The binder, an antibody Fv, covers a patch of helix, strand and loop on a DUF4258 domain-containing protein from Desulfonatronovibrionaceae. This surface mixes charged, polar and hydrophobic side chains. Every structure and outcome here comes from computation, with nothing measured in the laboratory.

Target: MNTLVKMQEALEKRNIIWRRHVLSRMLERNISRDDVFNAIQDGEIIESYPEDKPYPSYLISGFSGNKRIHVVASWDDGAQAVYIITAYIPDEDHFQENGIARKARQ

Starting design: VH: EVQLQQSGPELVKPGASVKVSCKASGYTFTSGRMYWVKQNHGESLEWIAYIRILTGITFYNQKFQGKATVTLDKSSSTAFMHLNSLTSEDSAVYYCARQHDIDFFWGQGTLVTVSA VL: QAVVTQESALTTSPGETVTLTCRSSTGAIADNHRVNWVQEKPDHLFSGLIGVANYRQPGVPARFSGSLTGDKAVLTITGAQTEDEAIYFCALTDIRTAVFGGGTKLTVL

Computed backbone of the complex, before any changes:
């Protein structure tokens, strides 16, 4: 079963938990809750962090309208809940040079 | 590179059904949206529906609810659109189009002719 | 619901810069819609030109560019060529819906 599908289903059911302080940091970055929702619904997992505690986490890259948003989310399989760790607008050059993110066309 | 190959033209009678296929090649993975679009009289475009390839969730233009049904066969990388109860007003060219991340690729179109 | 409006026809000459516009009946085209520009050439040949975030699709010449002003989307062809004679559609998509404009028929003489 694909973890992204489970996360998307959980979002439809409002089983989403915001990590402490993430909402204030999103406000500073001009990223709304709707932006995160849209990015996960239209996005793809581009990195996985299986050793993260207490739950494995994933980097999801997706669009909210014309904005690409990166969301780090963890998946609680027992509770069927998405835990939002952080969200940001990616540095395009950083990810291309890093080689660990999906390459974007120029 | 993604290519979308649609099934060939259909000549059918009023009241019949047709199933148009759209096979993806060059990219077999399961993300993005497959749109279905009607081109009326060689000019205007109408969105019919789309299916999210990863989840199979569908969204329909209200005008086409009850007329069109869209499905996906992931094992063959093929999307389908079924049109029922055809009338002359359904005579058109039908396209599949795939939106994935920044890409938007189109099939070659399928002519459907409904003739008594 | 939403109606997307484009110029019905435009005429230009080789070498000229031409702009095509796309407006939504529901107000300004904003960050909550993806804007796509699609070219239809003869024999029902559809090609994506400009996608989300004004990304130019593979193989699309640099003379094509997109922009988003507060209330409309714009496709610009800088130095139009005779092969650019085509019908150009804009499409507004969101998570649940898609709407196509009526298309602009561009003539290059």
């Amino acid at each position: 079963m694909n973890t992204l599908v489970k996360m998307q289903e959980a979002l439809e059911k409002r089983n989403i938990i915001w990590r402490r302080h993430v909402l204030s940091r999103m406000l500073e970055r001009n990223i709304s809750r709707d932006d995160v929702f849209n990015a996960i619904q239209d996005g793809e997992i581009i990195e996985s962090y299986p050793e993260d505690k207490p739950y494995p986490s994933y980097l999801i890259s997706g669009f909210s309208g014309n904005k690409r948003i990166h969301v780090v989310a963890s998946w609680d399989d027992g509770a069927q809940a998405v835990y939002i760790i952080t969200a940001y607008i990616p540095d395009e050059d950083h990810f291309q040079e890093n080689g660990i993110a999906r390459k974007a066309r120029q | 590179e993604v290519q979308l190959q649609q099934s060939g033209p259909e000549l059918v009678k009023p009241g019949a059904s047709v199933k148009v296929s759209c096979k993806a090649s060059g990219y077999t993975f399961t993300s993005g949206r497959m749109y279905w679009v009607k081109q009326n009289h060689g000019e205007s475009l109408e969105w019919i529906a789309y299916i999210r390839i990863l989840t199979g969730i569908t969204f329909y233009n209200q005008k086409f609810q009850g007329k069109a049904t869209v499905t996906l066969d992931k094992s063959s990388s093929t999307a389908f659109m079924h049109l029922n109860s055809l009338t002359s007003e359904d005579s058109a060219v039908y396209y599949c189009a795939r939106q994935h991340d920044i890409d938007f690729f189109w099939g070659q179109g399928t002519l459907v002719t409904v003739s008594a | 619901q939403a109606v997307v409006t484009q110029e019905s026809a435009l005429t230009t000459s080789p070498g000229e810069t031409v702009t095509l516009t796309c407006r939504s009946s529901t107000g300004a085209i904003a960050d909550n819609h993806r804007v796509n520009w699609v070219q239809e050439k003869p024999d029902h040949l559809f090609s994506g030109l400009i996608g989300v975030a004004n990304y130019r699709q593979p193989g699309v010449p640099a003379r094509f560019s997109g922009s988003l002003t507060g209330d409309k989307a714009v496709l610009t062809i800088t130095g139009a060529q005779t092969e650019d004679e085509a019908i150009y559609f804009c499409a507004l998509t969101d998570i649940r819906t898609a709407v196509f404009g009526g298309g602009t028929k561009l003539t290059v003489l």

Numbering runs sequentially along each chain. Binder residues are marked VH or VL, and unmarked residues belong to the target.

## VL position 34

Does VL R34K weaken the predicted interaction? No, it is essentially unaffected. In CDR-L1, lysine keeps arginine's salt bridge with target D42 and leans on F63 instead of G65. Either positive side chain seems to serve here, and the starting design remains the best so far.

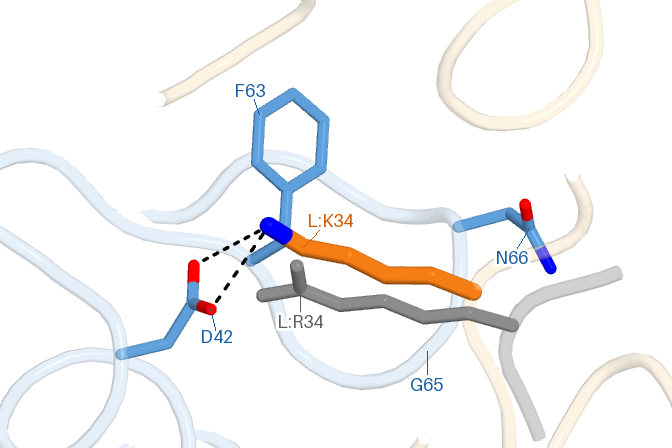
VL R34K near target D42, F63, G65 and N66, with the old side chain gray, the new one orange and target residues blue. In every panel, a dashed line is a polar contact in that particular model; the text counts only contacts that most of the models share.

## VL position 95

True or false: VL I95M strengthens predicted binding. True, it improves, and this becomes the best design so far. Isoleucine in CDR-L3 rests only against target Q41, while methionine also reaches N38 and D42. The longer, flexible side chain probably covers this helix better, outweighing a lost hydrogen bond from VH R52 to the Q41 backbone.

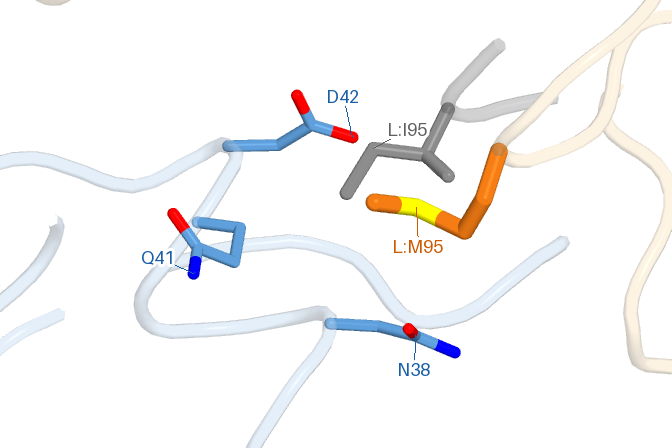
VL I95M beside target N38, Q41 and D42.

## VH 101 and VL 33

How does VH D101G + VL H33V stack up against the best design so far? Far behind it in predicted binding. Glycine removes the CDR-H3 salt bridge with target R68, and VH S31 loses its hydrogen bond to E44. VL V33 gains a backbone hydrogen bond to N66. The missing charge pair is a likely cause, though neither edit is tested alone.

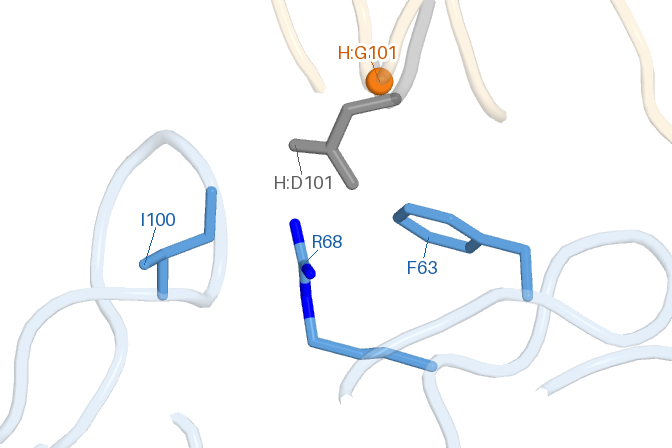
VH D101G with target F63, R68 and I100.

## CDR-H2 and CDR-L2

Would you keep VH L54P + VL V52L + VL A53Y or drop it? Drop it; predicted binding suffers. Proline gives up leucine's hydrophobic contact with target L4 and V5. VL L52 still lies against F63 and N66, but VL Y53 merely rests on N66 where alanine made a backbone hydrogen bond. The binder also shifts, so the cost is hard to assign.

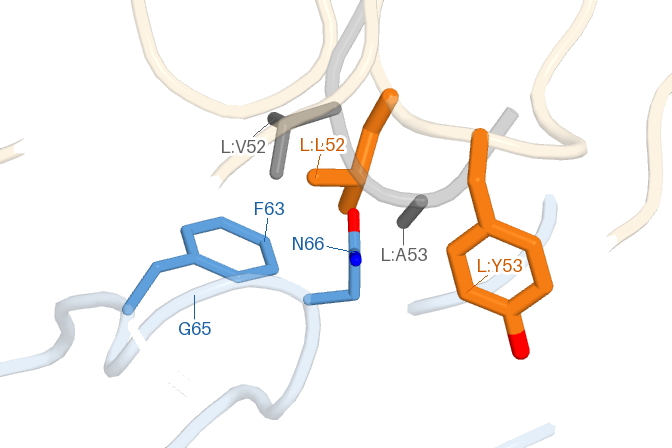
VL V52L + VL A53Y near target F63, G65 and N66.

## VH 30 and 52

Might VH T30M + VH R52N loosen the modelled hold on the target? Yes, greatly. Neither side chain at VH 30 makes lasting contact. VH R52, in CDR-H2, forms a salt bridge with target E12 and a hydrogen bond with Q41, whereas the short, neutral asparagine only grazes Q41. The binder moves, plausibly because it has lost that reach and charge.

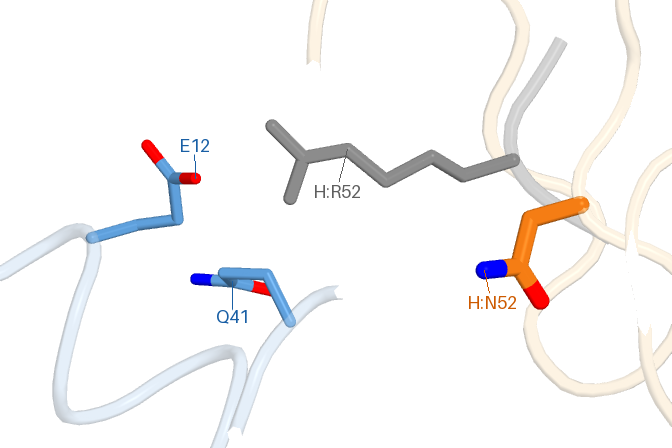
VH R52N with target E12 and Q41.

## VH 31 and 52 with VL 32

Is VH S31G + VH R52S + VL N32R predicted to be the better binder? No, far worse. The edits remove the serine hydroxyl that bonds to target E44 and the arginine that engages E12 and Q41, and add a bulky charge near G65. The variant cannot be placed reliably on the target, so its own contacts are unknown.

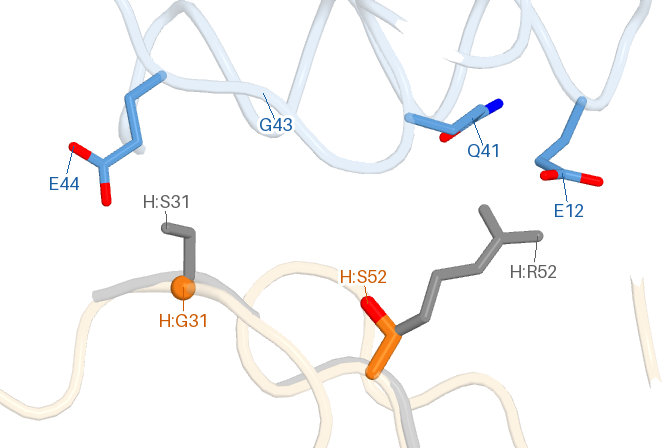
VH R52S + VH S31G laid onto the earlier design's pose, with target E12, Q41, G43 and E44.

## VH 31 and VL 55

Does VH S31D + VL Y55W weaken the predicted interaction? Yes, it does. Aspartate in CDR-H1 replaces a hydrogen bond to target E44 with a negative charge close to that glutamate, which probably repels it. Tryptophan gains contact with E92, but the binder shifts, and VH I102 leaves F63 while VL M95 leaves N38.

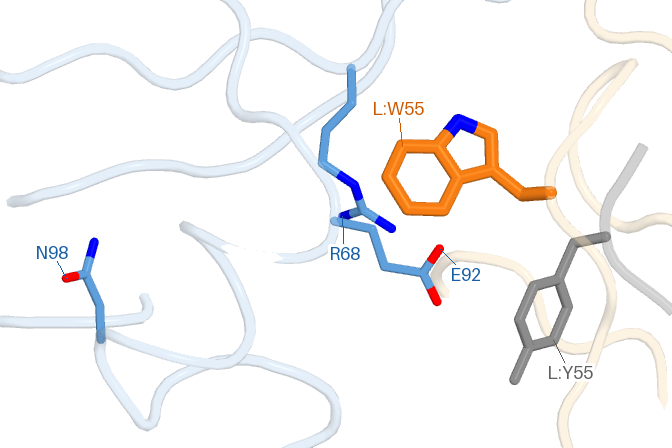
VL Y55W with target R68, E92 and N98.

## VH 31 and 101 with VL 95

True or false: VH S31N + VH D101G + VL M95N strengthens predicted binding. False; it gets much weaker. The edited VH positions lose their bonds to target E44 and R68, and VL N95 trades broad helix contact for a hydrogen bond to N38. The binder slides, carrying VH L54 from L4 and V5 to Q8 and E9. With so much changed, no single edit can be blamed.

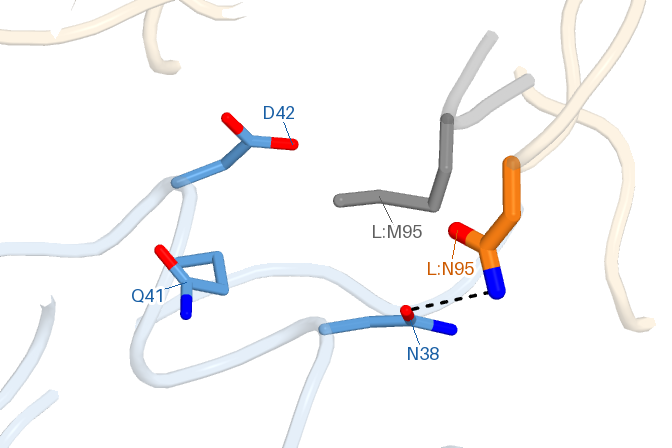
VL M95N beside target N38, Q41 and D42.

## VH 52 with VL 52 and 55

Where does VH R52K + VL V52T + VL Y55N stand against the best design so far? Behind it in predicted binding. Lysine bonds to the backbone of target Q41 but lacks the E12 salt bridge, so charge alone may not replace arginine here. Threonine keeps valine's contacts with F63 and N66, though it is more polar. VL N55 loses tyrosine's faint contact with N98.

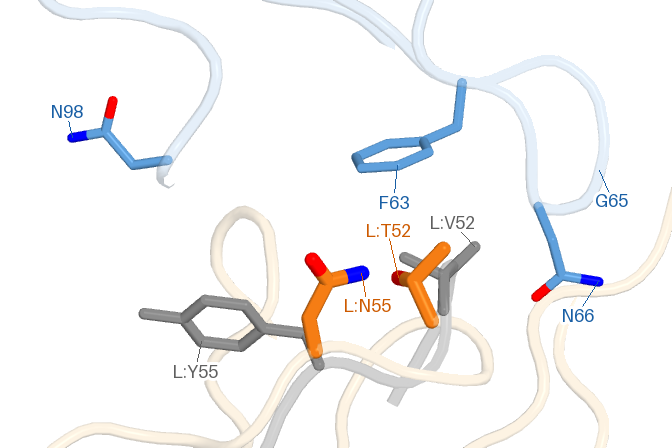
VL V52T + VL Y55N with target F63, G65, N66 and N98.

## VL 31, 33 and 95

Would you keep VL D31T + VL H33Y + VL M95L or drop it? Either way; predicted binding hardly shifts. Leucine retains methionine's helix contacts and adds target F37, while VL Y33 gains a backbone hydrogen bond to N66. VL T31 loses a marginal contact with G65, and VH I102 leaves F63. Gains and losses may cancel, and the best design so far is unchanged.

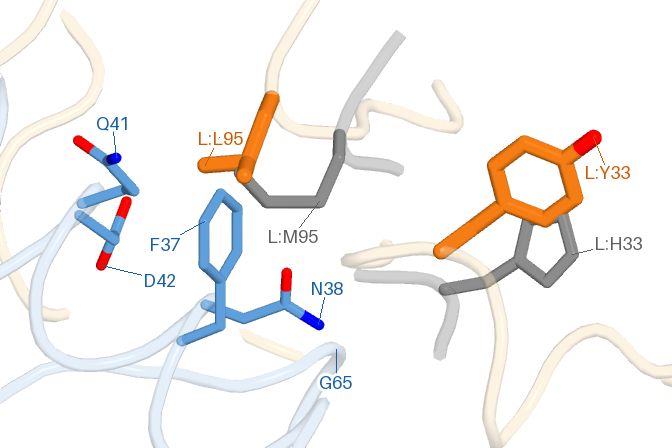
VL M95L + VL H33Y with target F37, N38, Q41, D42 and G65.

## VH 29 with VL 32 and 95

Could VH F29S + VL N32G + VL M95I reduce the modelled hold? Yes, the hold is reduced. VH S29 gains a hydrogen bond to target E44, and VL G32 gives up only a slight touch on G65. Isoleucine again reaches just Q41. This reverses the earlier helpful edit and probably contributes to the decline.

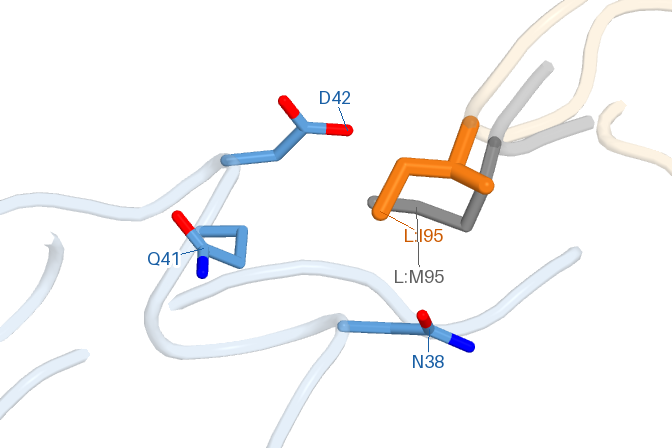
VL M95I beside target N38, Q41 and D42.

## VH 30 and 33 with VL 31

Is VH T30I + VH R33Y + VL D31S predicted to be the better binder? No, worse. VH I30 stays off the target, and VL S31 only brushes it. Tyrosine in CDR-H1 turns the salt bridge with target D42 into a hydrogen bond. D42 may prefer a positive partner there, even though VL R34 now pairs with it.

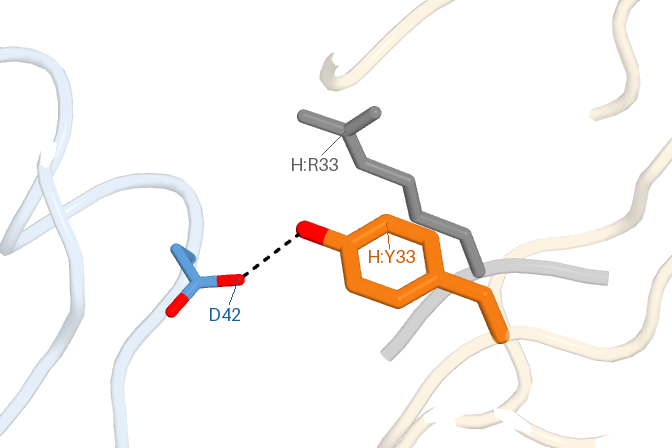
VH R33Y beside target D42.

## VL 95 and 96

Does VL M95L + VL R96Y weaken the predicted interaction? No, it tightens, giving a new best design so far. Leucine again adds target F37 to N38, Q41 and D42. Tyrosine lightly meets E12 and F37, where arginine had no stable contact, while VH R52 loses its hydrogen bond to Q41. Better hydrophobic coverage may explain the gain, but leucine brought no net benefit with its earlier companions, so credit stays with the pair.

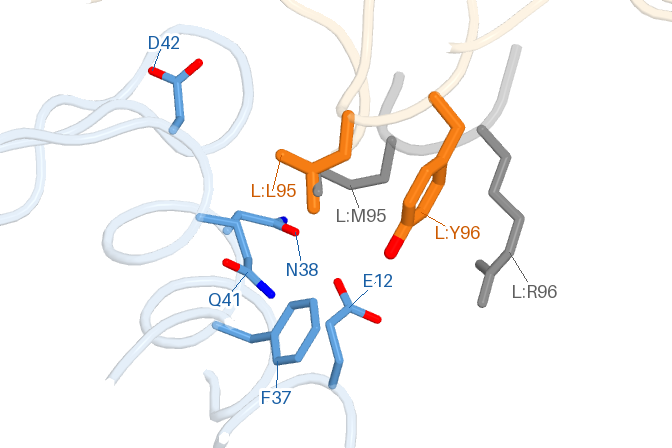
VL M95L + VL R96Y with target E12, F37, N38, Q41 and D42.

## VH 27 and 103

True or false: VH Y27F + VH D103A strengthens predicted binding. False; it gets weaker. Neither position holds the target before or after. Elsewhere, VH I102 leaves target F63 as VL R34 moves against it. The contacts offer no clear explanation, although a change in loop shape is possible.

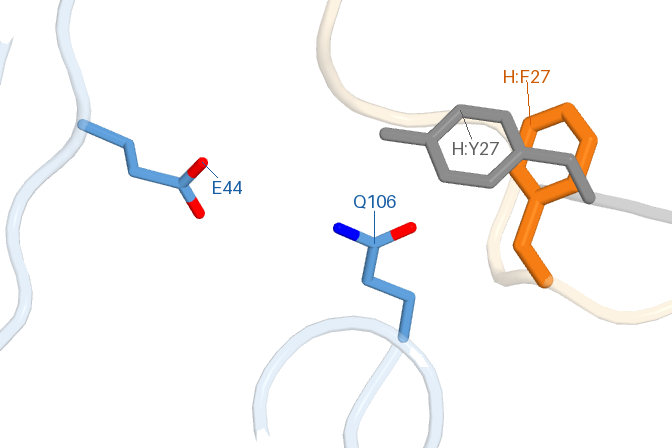
VH Y27F with target E44 and Q106.

## VH 101 with VL 31 and 55

How does VH D101E + VL D31S + VL Y55F compare with the best design so far? It falls behind in predicted binding. Glutamate keeps the salt bridge with target R68, but its extra length brings negative charge near E44. Serine loses the salt bridge that VL D31 makes with K67 in this design, and phenylalanine lacks the hydroxyl that bonds to E92. Any of these could contribute.

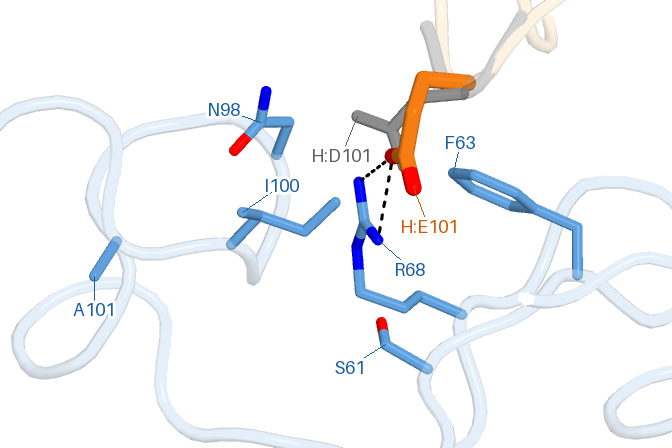
VH D101E with target S61, F63, R68, N98, I100 and A101.

## VH 55 with VL 33 and 34

Would you keep VH T55S + VL H33F + VL R34K or drop it? Keep it; predicted binding improves, making this the best design so far. Serine preserves the contact with target V5. VL F33 gains a backbone hydrogen bond to N66, as does VL A30. Lysine pairs with D42 and lies against F63, both of which arginine only skims in the preceding design. VL R34K alone made little difference earlier, so the gain may need this combination or background.

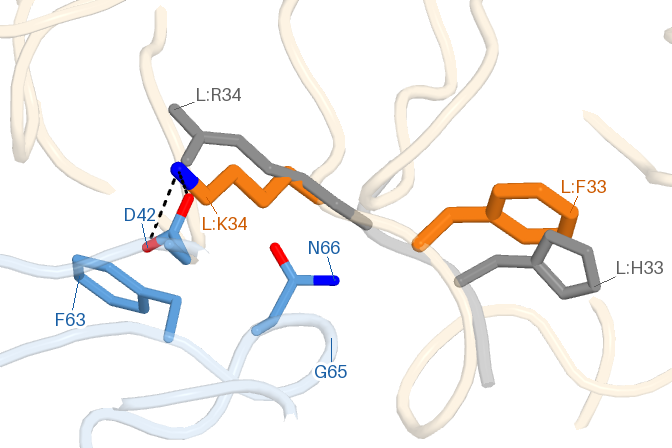
VL R34K + VL H33F with target D42, F63, G65 and N66.

## VH 31 and VL 95

Does VH S31A + VL L95F lessen the modelled hold on the target? Yes, sharply. Alanine has no hydroxyl to bond with target E44. Phenylalanine retains only Q41 from leucine's spread across F37, N38, Q41 and D42, suggesting that its rigid ring fits the helix poorly. Either loss could matter.

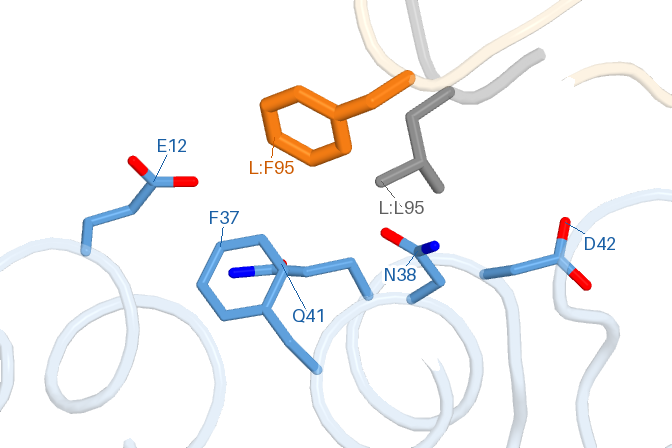
VL L95F with target E12, F37, N38, Q41 and D42.

## What the target wants

The best design overall carries VH T55S + VL H33F + VL R34K + VL I95L + VL R96Y. It is predicted to bind far better than the start, with a confidently modelled interface.

Final design: VH: EVQLQQSGPELVKPGASVKVSCKASGYTFTSGRMYWVKQNHGESLEWIAYIRILSGITFYNQKFQGKATVTLDKSSSTAFMHLNSLTSEDSAVYYCARQHDIDFFWGQGTLVTVSA VL: QAVVTQESALTTSPGETVTLTCRSSTGAIADNFKVNWVQEKPDHLFSGLIGVANYRQPGVPARFSGSLTGDKAVLTITGAQTEDEAIYFCALTDLYTAVFGGGTKLTVL

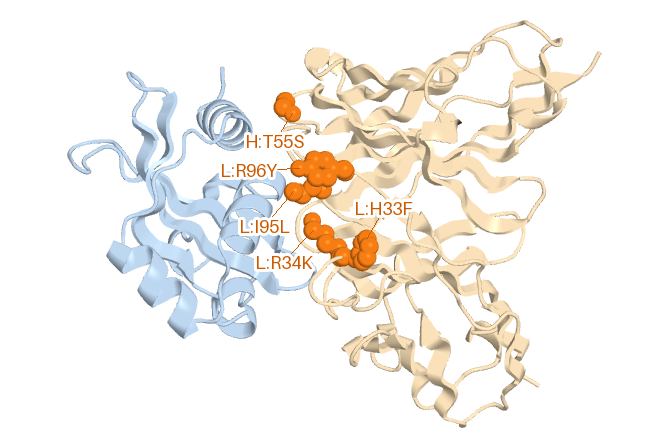
The whole final complex, with the target pale blue, the binder pale orange and side chains that differ from the start as orange spheres.

The predictions favor matched charges and hydrogen bonds: VH R33 and VL K34 against target D42, VH D101 against R68, VH S31 and VH H100 beside E44, and VL Y55 at E92. They also favor keeping VH R52, since every variant replacing it fares worse, although it is not among the final design's main contacts.

For packing, they favor leucine or methionine at VL 95 along the target helix from F37 to D42, VH L54 over L4 and V5, and VH I102 and VL V52 against F63. Target N66 is held largely through backbone hydrogen bonds from CDR-L1 and CDR-L2.

The predictions argue against extra negative charge near E44, removing the partners of D42, E44 or R68, and isoleucine, asparagine or phenylalanine at VL 95. Most of these lessons come from combined edits, so they are less certain for any one residue.